Single-residue edits to a minibinder against a transport-associated OB type 2 domain-containing protein

The target was a transport-associated OB type 2 domain-containing protein from a marine sediment metagenome.

Target sequence: MIKGKVAGFKGGCALVDSPIGIIACERKVGTPEGRKVTVCIRPESFEVLEGEEGRNLNTFKGKVESLLFVGESYEGEVSVGEARLIVRFNPAAILKESDEVKLYINPKRCHILLR

Starting minibinder: HENEGLYTASFLIEYRNKNGKEKIVVVQADGVTLEQAKEFQERLEEKLRKKKAEILKMIVRLIPENSKGEDVRVRFFLERDPGDPRIRIFGDLD

The predicted pose of the binder on its target:
């Protein structure tokens, strides 16, 4: 859960000013500019980008703080600045604590809750 | 503290172009020093000024990266190929 404020709109997205930067979220009714919101992202909705792989929005560089085996996959805490994100990693990913990761989240998976 | 680490610099810019139309753009530069981010911000402002745009709002976030740094100069960064993966733009700078 990431606290933020609606800062504008573009391309069917609400643009949320947050501690991890601008998060583009699928626009929701009742989200005017200036509204305080929480952005909710499920752990499995994060995509790990490899190498020079990039996206034009919603890309965040973070550090793996912890990893825990959960069934057939890993869940980890990833720090992005002051924020702490829970991320579900592909079991084929070769990751360890303190590794840098580059994360992407589809705006359709960034769910806005009004505060 | 000298701010010698690397940052992700995130910008949201709302501006009015020369035709009076309001636009919004999001720009992100990864792996920059604080000095490079300041230079990048100045270059963004200058680019908009040259296009006769009026900046209505600019939100700047500097997010510390605890990763291995790359030596990147903001000036040279701005002059590189538009496909540079370190610069990501959502929208147009008219």
């Amino acid at each position: 859960m990431i606290k933020g404020k609606v800062a504008g709109f573009k391309g069917g997205c609400a643009l949320v000013d947050s501690p991890i930067g601008i998060i583009a979220c699928e626009r929701k009714v009742g989200t005017p500019e200036g509204r305080k919101v929480t952005v909710c992202i499920r752990p499995e909705s994060f995509e790990v980008l490899e190498g020079e792989e990039g996206r034009n929005l919603n890309t965040f560089k973070g550090k793996v703080e912890s990893l825990l085996f959960v069934g057939e996959s890993y869940e980890g805490e990833v720090s992005v600045g002051e924020a702490r994100l829970i991320v579900r990693f592909n079991p084929a990913a070769i990751l360890k604590e303190s590794d840098e990761v580059k994360l992407y989240i589809n705006p359709k998976r960034c769910h806005i809750l009004l505060r | 503290h000298e701010n010698e680490g690397l940052y992700t610099a995130s910008f949201l810019i709302e501006y009015r172009n020369k035709n009076g139309k309001e636009k919004i753009v999001v720009v992100q530069a990864d792996g920059v020093t604080l000095e490079q981010a300041k230079e990048f911000q100045e270059r963004l402002e200058e680019k908009l000024r040259k296009k006769k745009a009026e900046i209505l709002k600019m939100i700047v976030r500097l997010i510390p990266e605890n990763s291995k740094g790359e030596d990147v100069r903001v000036r040279f960064f701005l002059e590189r190929d538009p496909g540079d993966p370190r610069i990501r733009i959502f929208g147009d700078l008219d």

All structures and binding effects described here were computed, and confirming them would take experiments.

The first variant, E65Q, ranked far worse than its parent, the starting design. Binder Glu65, in a loop, had rested against target Lys61 and formed a salt bridge with it, whereas the glutamine variant could not be placed reliably on the target. The charge pair probably outweighed any repulsion from nearby target Glu100.

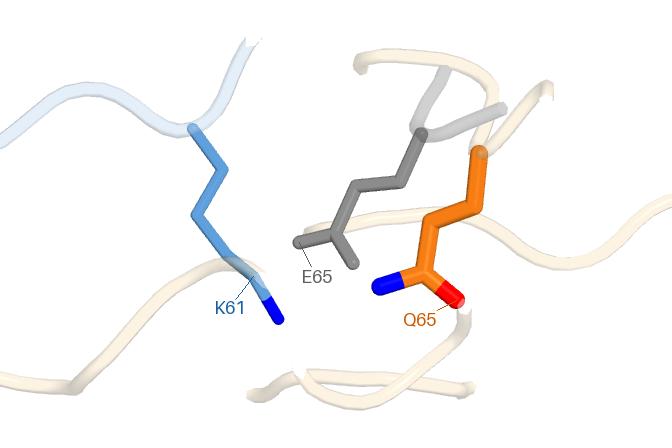
E65Q overlaid on the parent's pose near target Lys61, with the old side chain gray, the new one orange and the target blue. Each close-up shows one of several predicted models, with close polar atoms joined by dashes; the description keeps to bonds found in a majority of the models.

R61Y, in the binder's third strand, was predicted to diminish binding sharply. Arg61 had formed a salt bridge with target Asp17, hydrogen-bonded to the backbone of target Ser18, and lain against target Ser18 and Gly21. Tyrosine cannot supply the positive charge, which may explain why no dependable binding mode emerged.

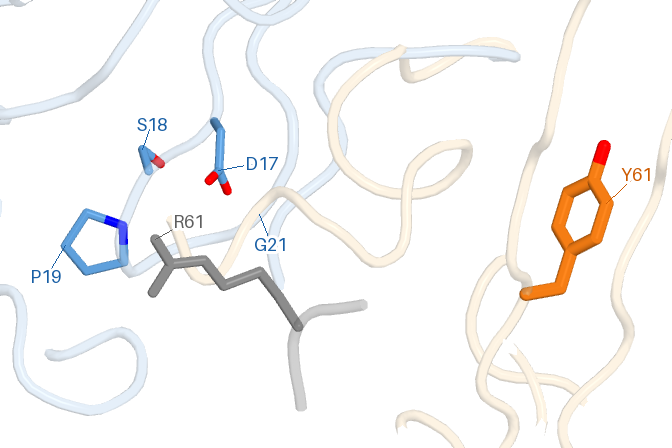
R61Y overlaid on the parent's pose, with target Asp17, Ser18, Pro19 and Gly21.

With R61I, the design was also expected to be a much weaker binder, and its position on the target became uncertain. Isoleucine generally suits a strand, but its short, nonpolar side chain can reproduce neither of the arginine's polar interactions.

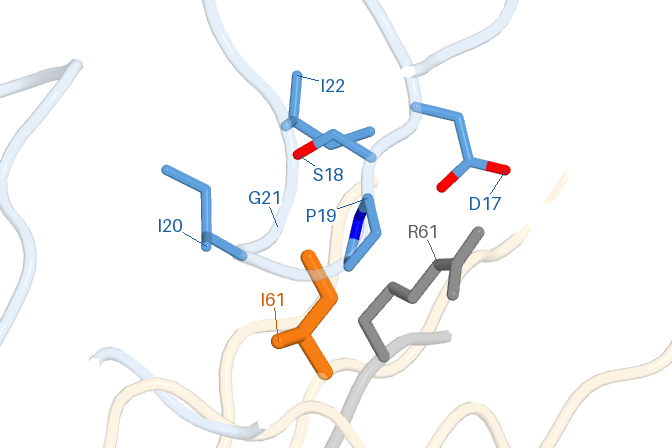
R61I superimposed on the parent's pose beside the target segment from Asp17 to Ile22.

R61H ranked far worse as well and gave no trustworthy complex. Histidine can form hydrogen bonds, but it is shorter than arginine and mostly uncharged at neutral pH, so it was presumably a poor partner for target Asp17.

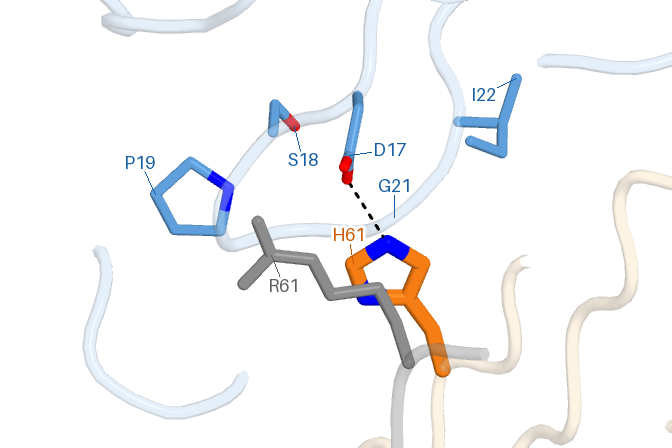
R61H with target Asp17, Ser18, Pro19, Gly21 and Ile22.

The loop edit V72K was predicted to boost binding, and this variant became the parent. Neither valine nor lysine touched the target consistently, so the contacts did not explain the gain. A charged side chain may simply have suited this binder loop better than a hydrophobic one.

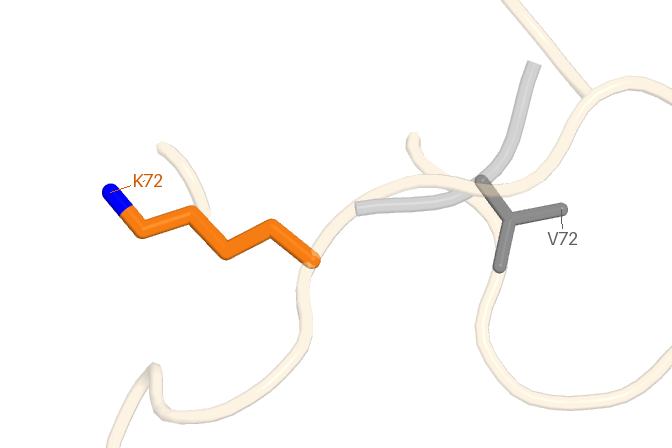
V72K with the earlier binder overlaid on the variant's pose and no target residue near enough to draw.

N66L, made on the parent carrying Lys72, ranked far worse. Binder Asn66, in a loop, had leaned against target Lys63, and with leucine the docking was unresolved. A polar amide may have been a better neighbor for the lysine, or may have helped shape the loop that also held binder Glu65.

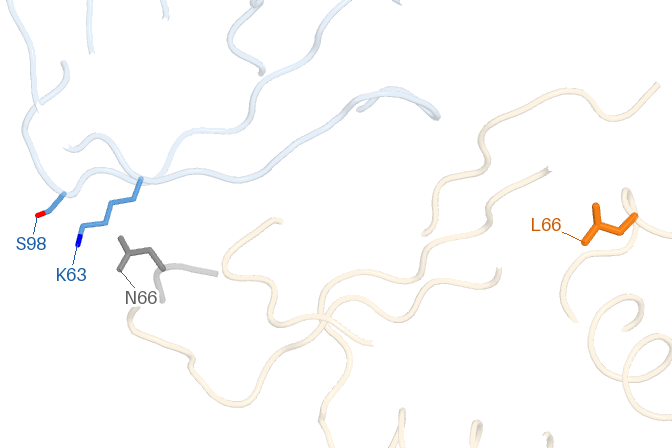
N66L overlaid on the parent's pose, with target Lys63 and Ser98.

In the binder's second strand, I24F was predicted to diminish binding greatly. Ile24 had fitted against target Gly8, Lys10 and Leu15, but the variant had no well-defined placement. Phenylalanine is also hydrophobic, suggesting that the difficulty lay in the ring's bulk or the loss of strand-favoring beta branching.

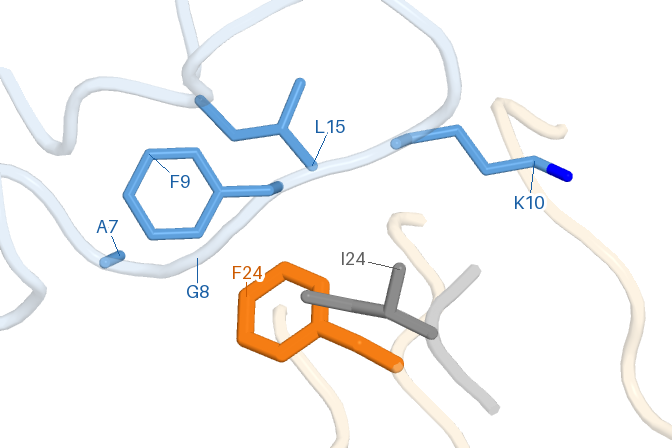
I24F with target Ala7, Gly8, Phe9, Lys10 and Leu15.

The I24Y variant was likewise expected to be a far weaker binder. Adding a hydroxyl to the ring did not restore a credible complex, and the two aromatic edits together suggested that this spot on the target's strands preferred a compact aliphatic side chain.

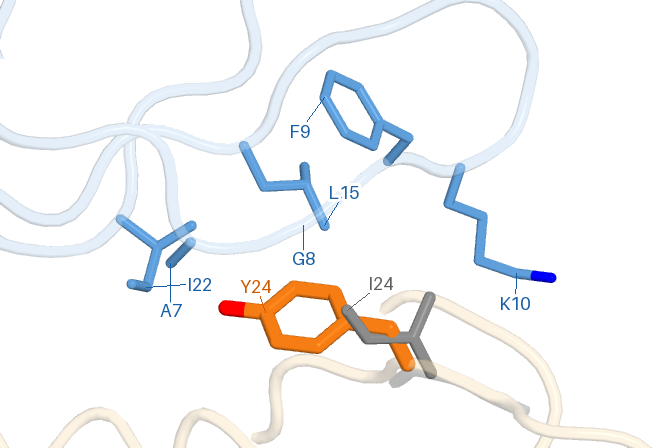
I24Y superimposed on the parent's pose, with target Ala7 through Lys10, Leu15 and Ile22.

R61M ranked far worse than the parent, in which binder Arg61 still engaged target Asp17, Ser18 and Gly21. The variant's binding mode was uncertain. Methionine is long and flexible but lacks the charged, hydrogen-bonding tip of arginine, so reach alone appeared insufficient.

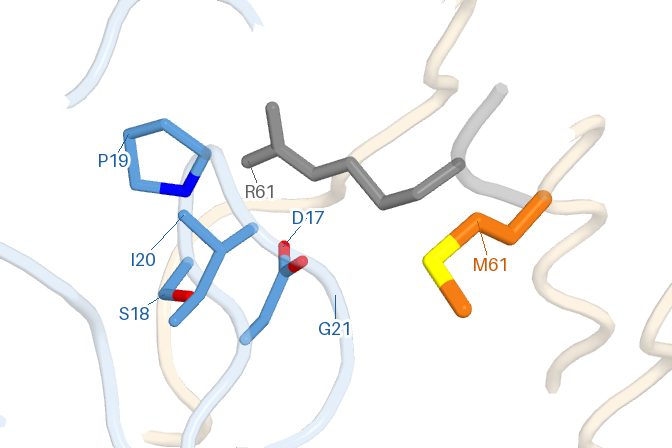
R61M overlaid on the parent's pose beside target Asp17 through Gly21.

Trimming the same side chain with R61A was predicted to diminish binding severely, again without a reliable placement. Alanine is unlikely to clash, which pointed to the missing arginine interactions, more than crowding, as the shared problem at this position.

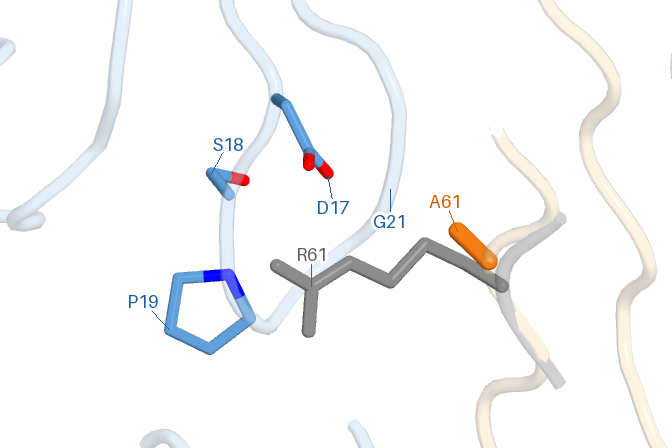
R61A with target Asp17, Ser18, Pro19 and Gly21.

The variant carrying D30F, in the second strand, was expected to be a stronger binder and became the parent, retaining V72K. Binder Asp30 had touched only target Lys61, while Phe30 lay against both target Thr59 and Lys61. The ring plausibly covered the threonine methyl group and the lysine's aliphatic stem better than a small carboxylate could. The gain came although binder Arg88 lost contact with target Thr59, and binder Phe90 with target Leu15.

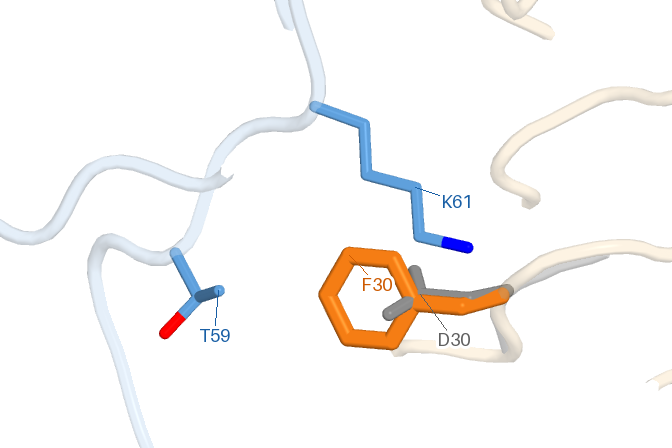
D30F with target Thr59 and Lys61.

E14I, in the first strand, ranked worse than this new parent. Binder Glu14 had sat near the like-charged target Glu33, and isoleucine removed that apparent repulsion but only grazed target Ala7. Meanwhile, binder Lys57 lost its salt bridge to target Glu33 and its hydrogen bond to the target Ala7 backbone, and binder Leu12 also parted from that alanine. Glu14 may therefore have helped hold Lys57 in position.

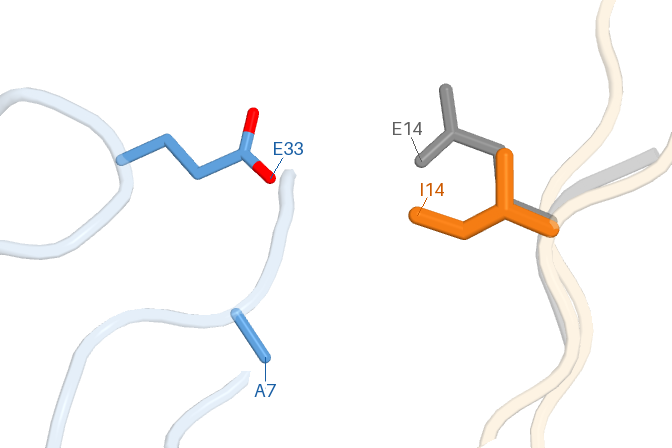
E14I with target Ala7 and Glu33.

Further along that strand, R16L was predicted to diminish binding markedly. Neither residue made a lasting contact with the target, leaving the result unexplained by the interface. An effect on the binder's own fold or surface charge was possible.

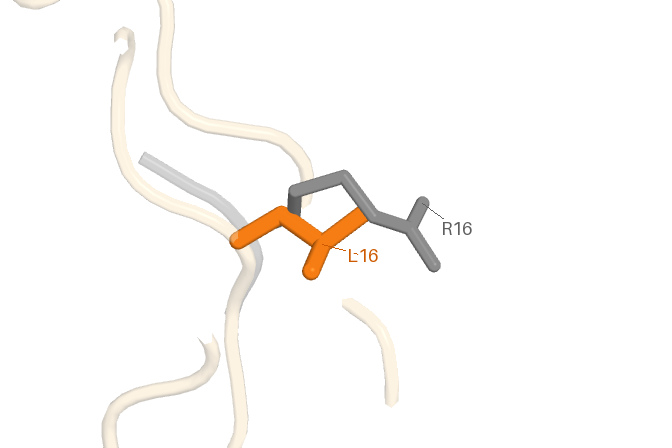
R16L, with no target residue close enough to be shown.

R61S gave a variant expected to be a much weaker binder. Serine only brushed target Asp17 and Gly21, without the arginine's salt bridge or hydrogen bond. Binder Ser10 also lost its hydrogen bond to the target Ile22 backbone, and binder Leu12 and Ile24 lost contact with target Ala7 and Gly8, respectively. A backbone hydrogen bond from binder Ile24 to target Lys10 and contact between binder Phe90 and target Leu15 returned, but evidently did not compensate. These changes suggested that Arg61 helped seat the wider sheet.

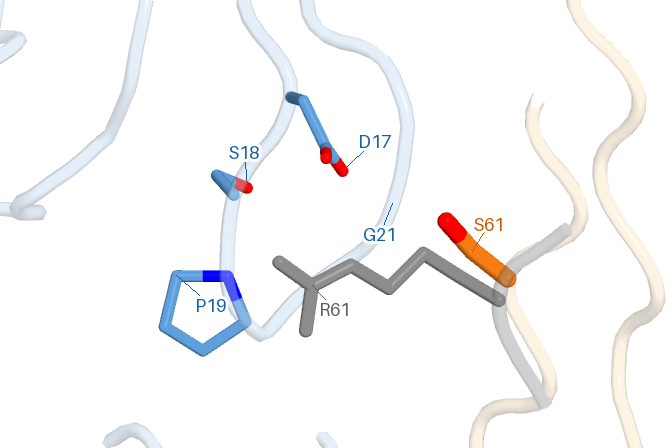
R61S with target Asp17, Ser18, Pro19 and Gly21.

I59K, in the third strand, ranked worse. Binder Ile59 had rested on target Asp17, and lysine touched both that residue and target Ala7 without forming a salt bridge. Binder Arg61 shifted its packing from target Gly21 to Ser18. A second positive charge here may have disturbed the arginine while adding no charge pair of its own.

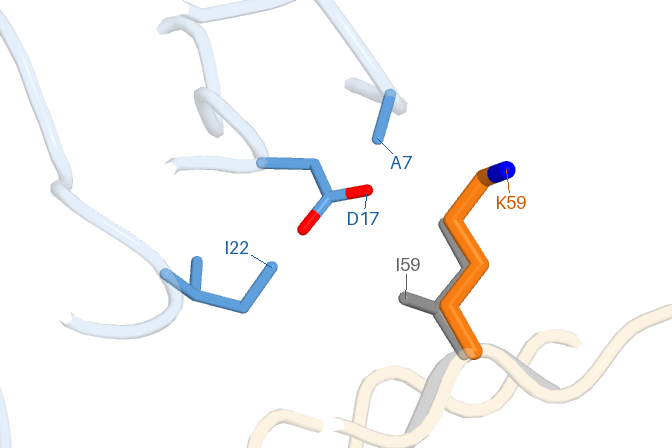
I59K with target Ala7, Asp17 and Ile22.

In the fourth strand, F90R was predicted to diminish binding. Binder Phe90 had nestled against target Lys10 and Leu57, whereas arginine found no consistent partner, perhaps because its charge suited neither a lysine nor a leucine. Hydrogen bonds appeared from the binder Ile24 backbone to target Lys10 and from binder Gln28 to the target Asn56 backbone, but apparently did not make up for the ring.

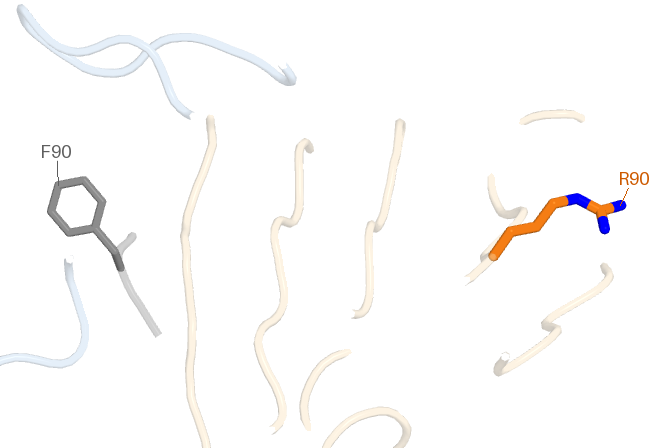
F90R with the parent overlaid on the variant's pose and no target residue near enough to draw.

The first-strand edit L12T ranked far worse. Binder Leu12 had covered a hydrophobic patch formed by target Ala7, Leu15 and Ile22, and the variant could not be docked with any certainty. Threonine was probably too short and too polar to fill that space.

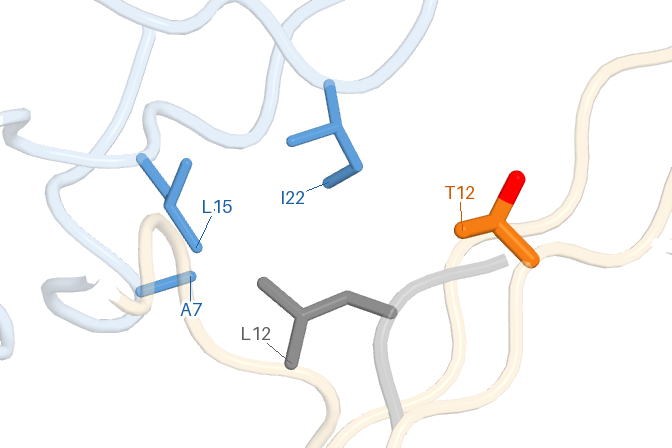
L12T superimposed on the parent's pose, with target Ala7, Leu15 and Ile22.

The best design overall carried V72K and D30F. It ranked far better than the starting design, and its interface was predicted with confidence.

Final sequence: HENEGLYTASFLIEYRNKNGKEKIVVVQAFGVTLEQAKEFQERLEEKLRKKKAEILKMIVRLIPENSKGEDKRVRFFLERDPGDPRIRIFGDLD

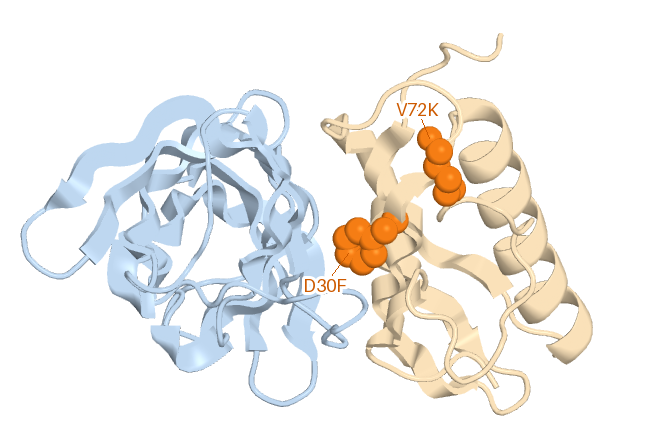
The final complex, with the target pale blue, the binder pale orange and the side chains changed by D30F and V72K as orange spheres.

Taken together, the predictions favored a binder sheet with a nonpolar center and specific charge pairs around it. Binder position 61 called for arginine, facing target Asp17 and the target Ser18 backbone, and every replacement tried ranked far worse. Binder Leu12 and Ile24 supplied aliphatic packing around target Leu15. Phenylalanine was preferred at binder position 30, against target Thr59 and Lys61, and at binder position 90, against target Lys10 and Leu57. In the binder's loops, the favored residues were Glu65, paired with target Lys61, and the adjacent Asn66. Binder Ser10, Val26, Gln28, Lys57 and Ile63 also contacted the target in both the starting and final designs, but were never varied.

The predictions disfavored aromatic rings at binder position 24, a small polar residue at 12, positive charge at 59 or 90, and neutralizing 65. They also favored keeping binder Glu14 despite its like-charged neighbor, and binder Arg16 and Lys72 despite their lack of lasting target contacts, since the aliphatic alternative ranked worse at each of these positions.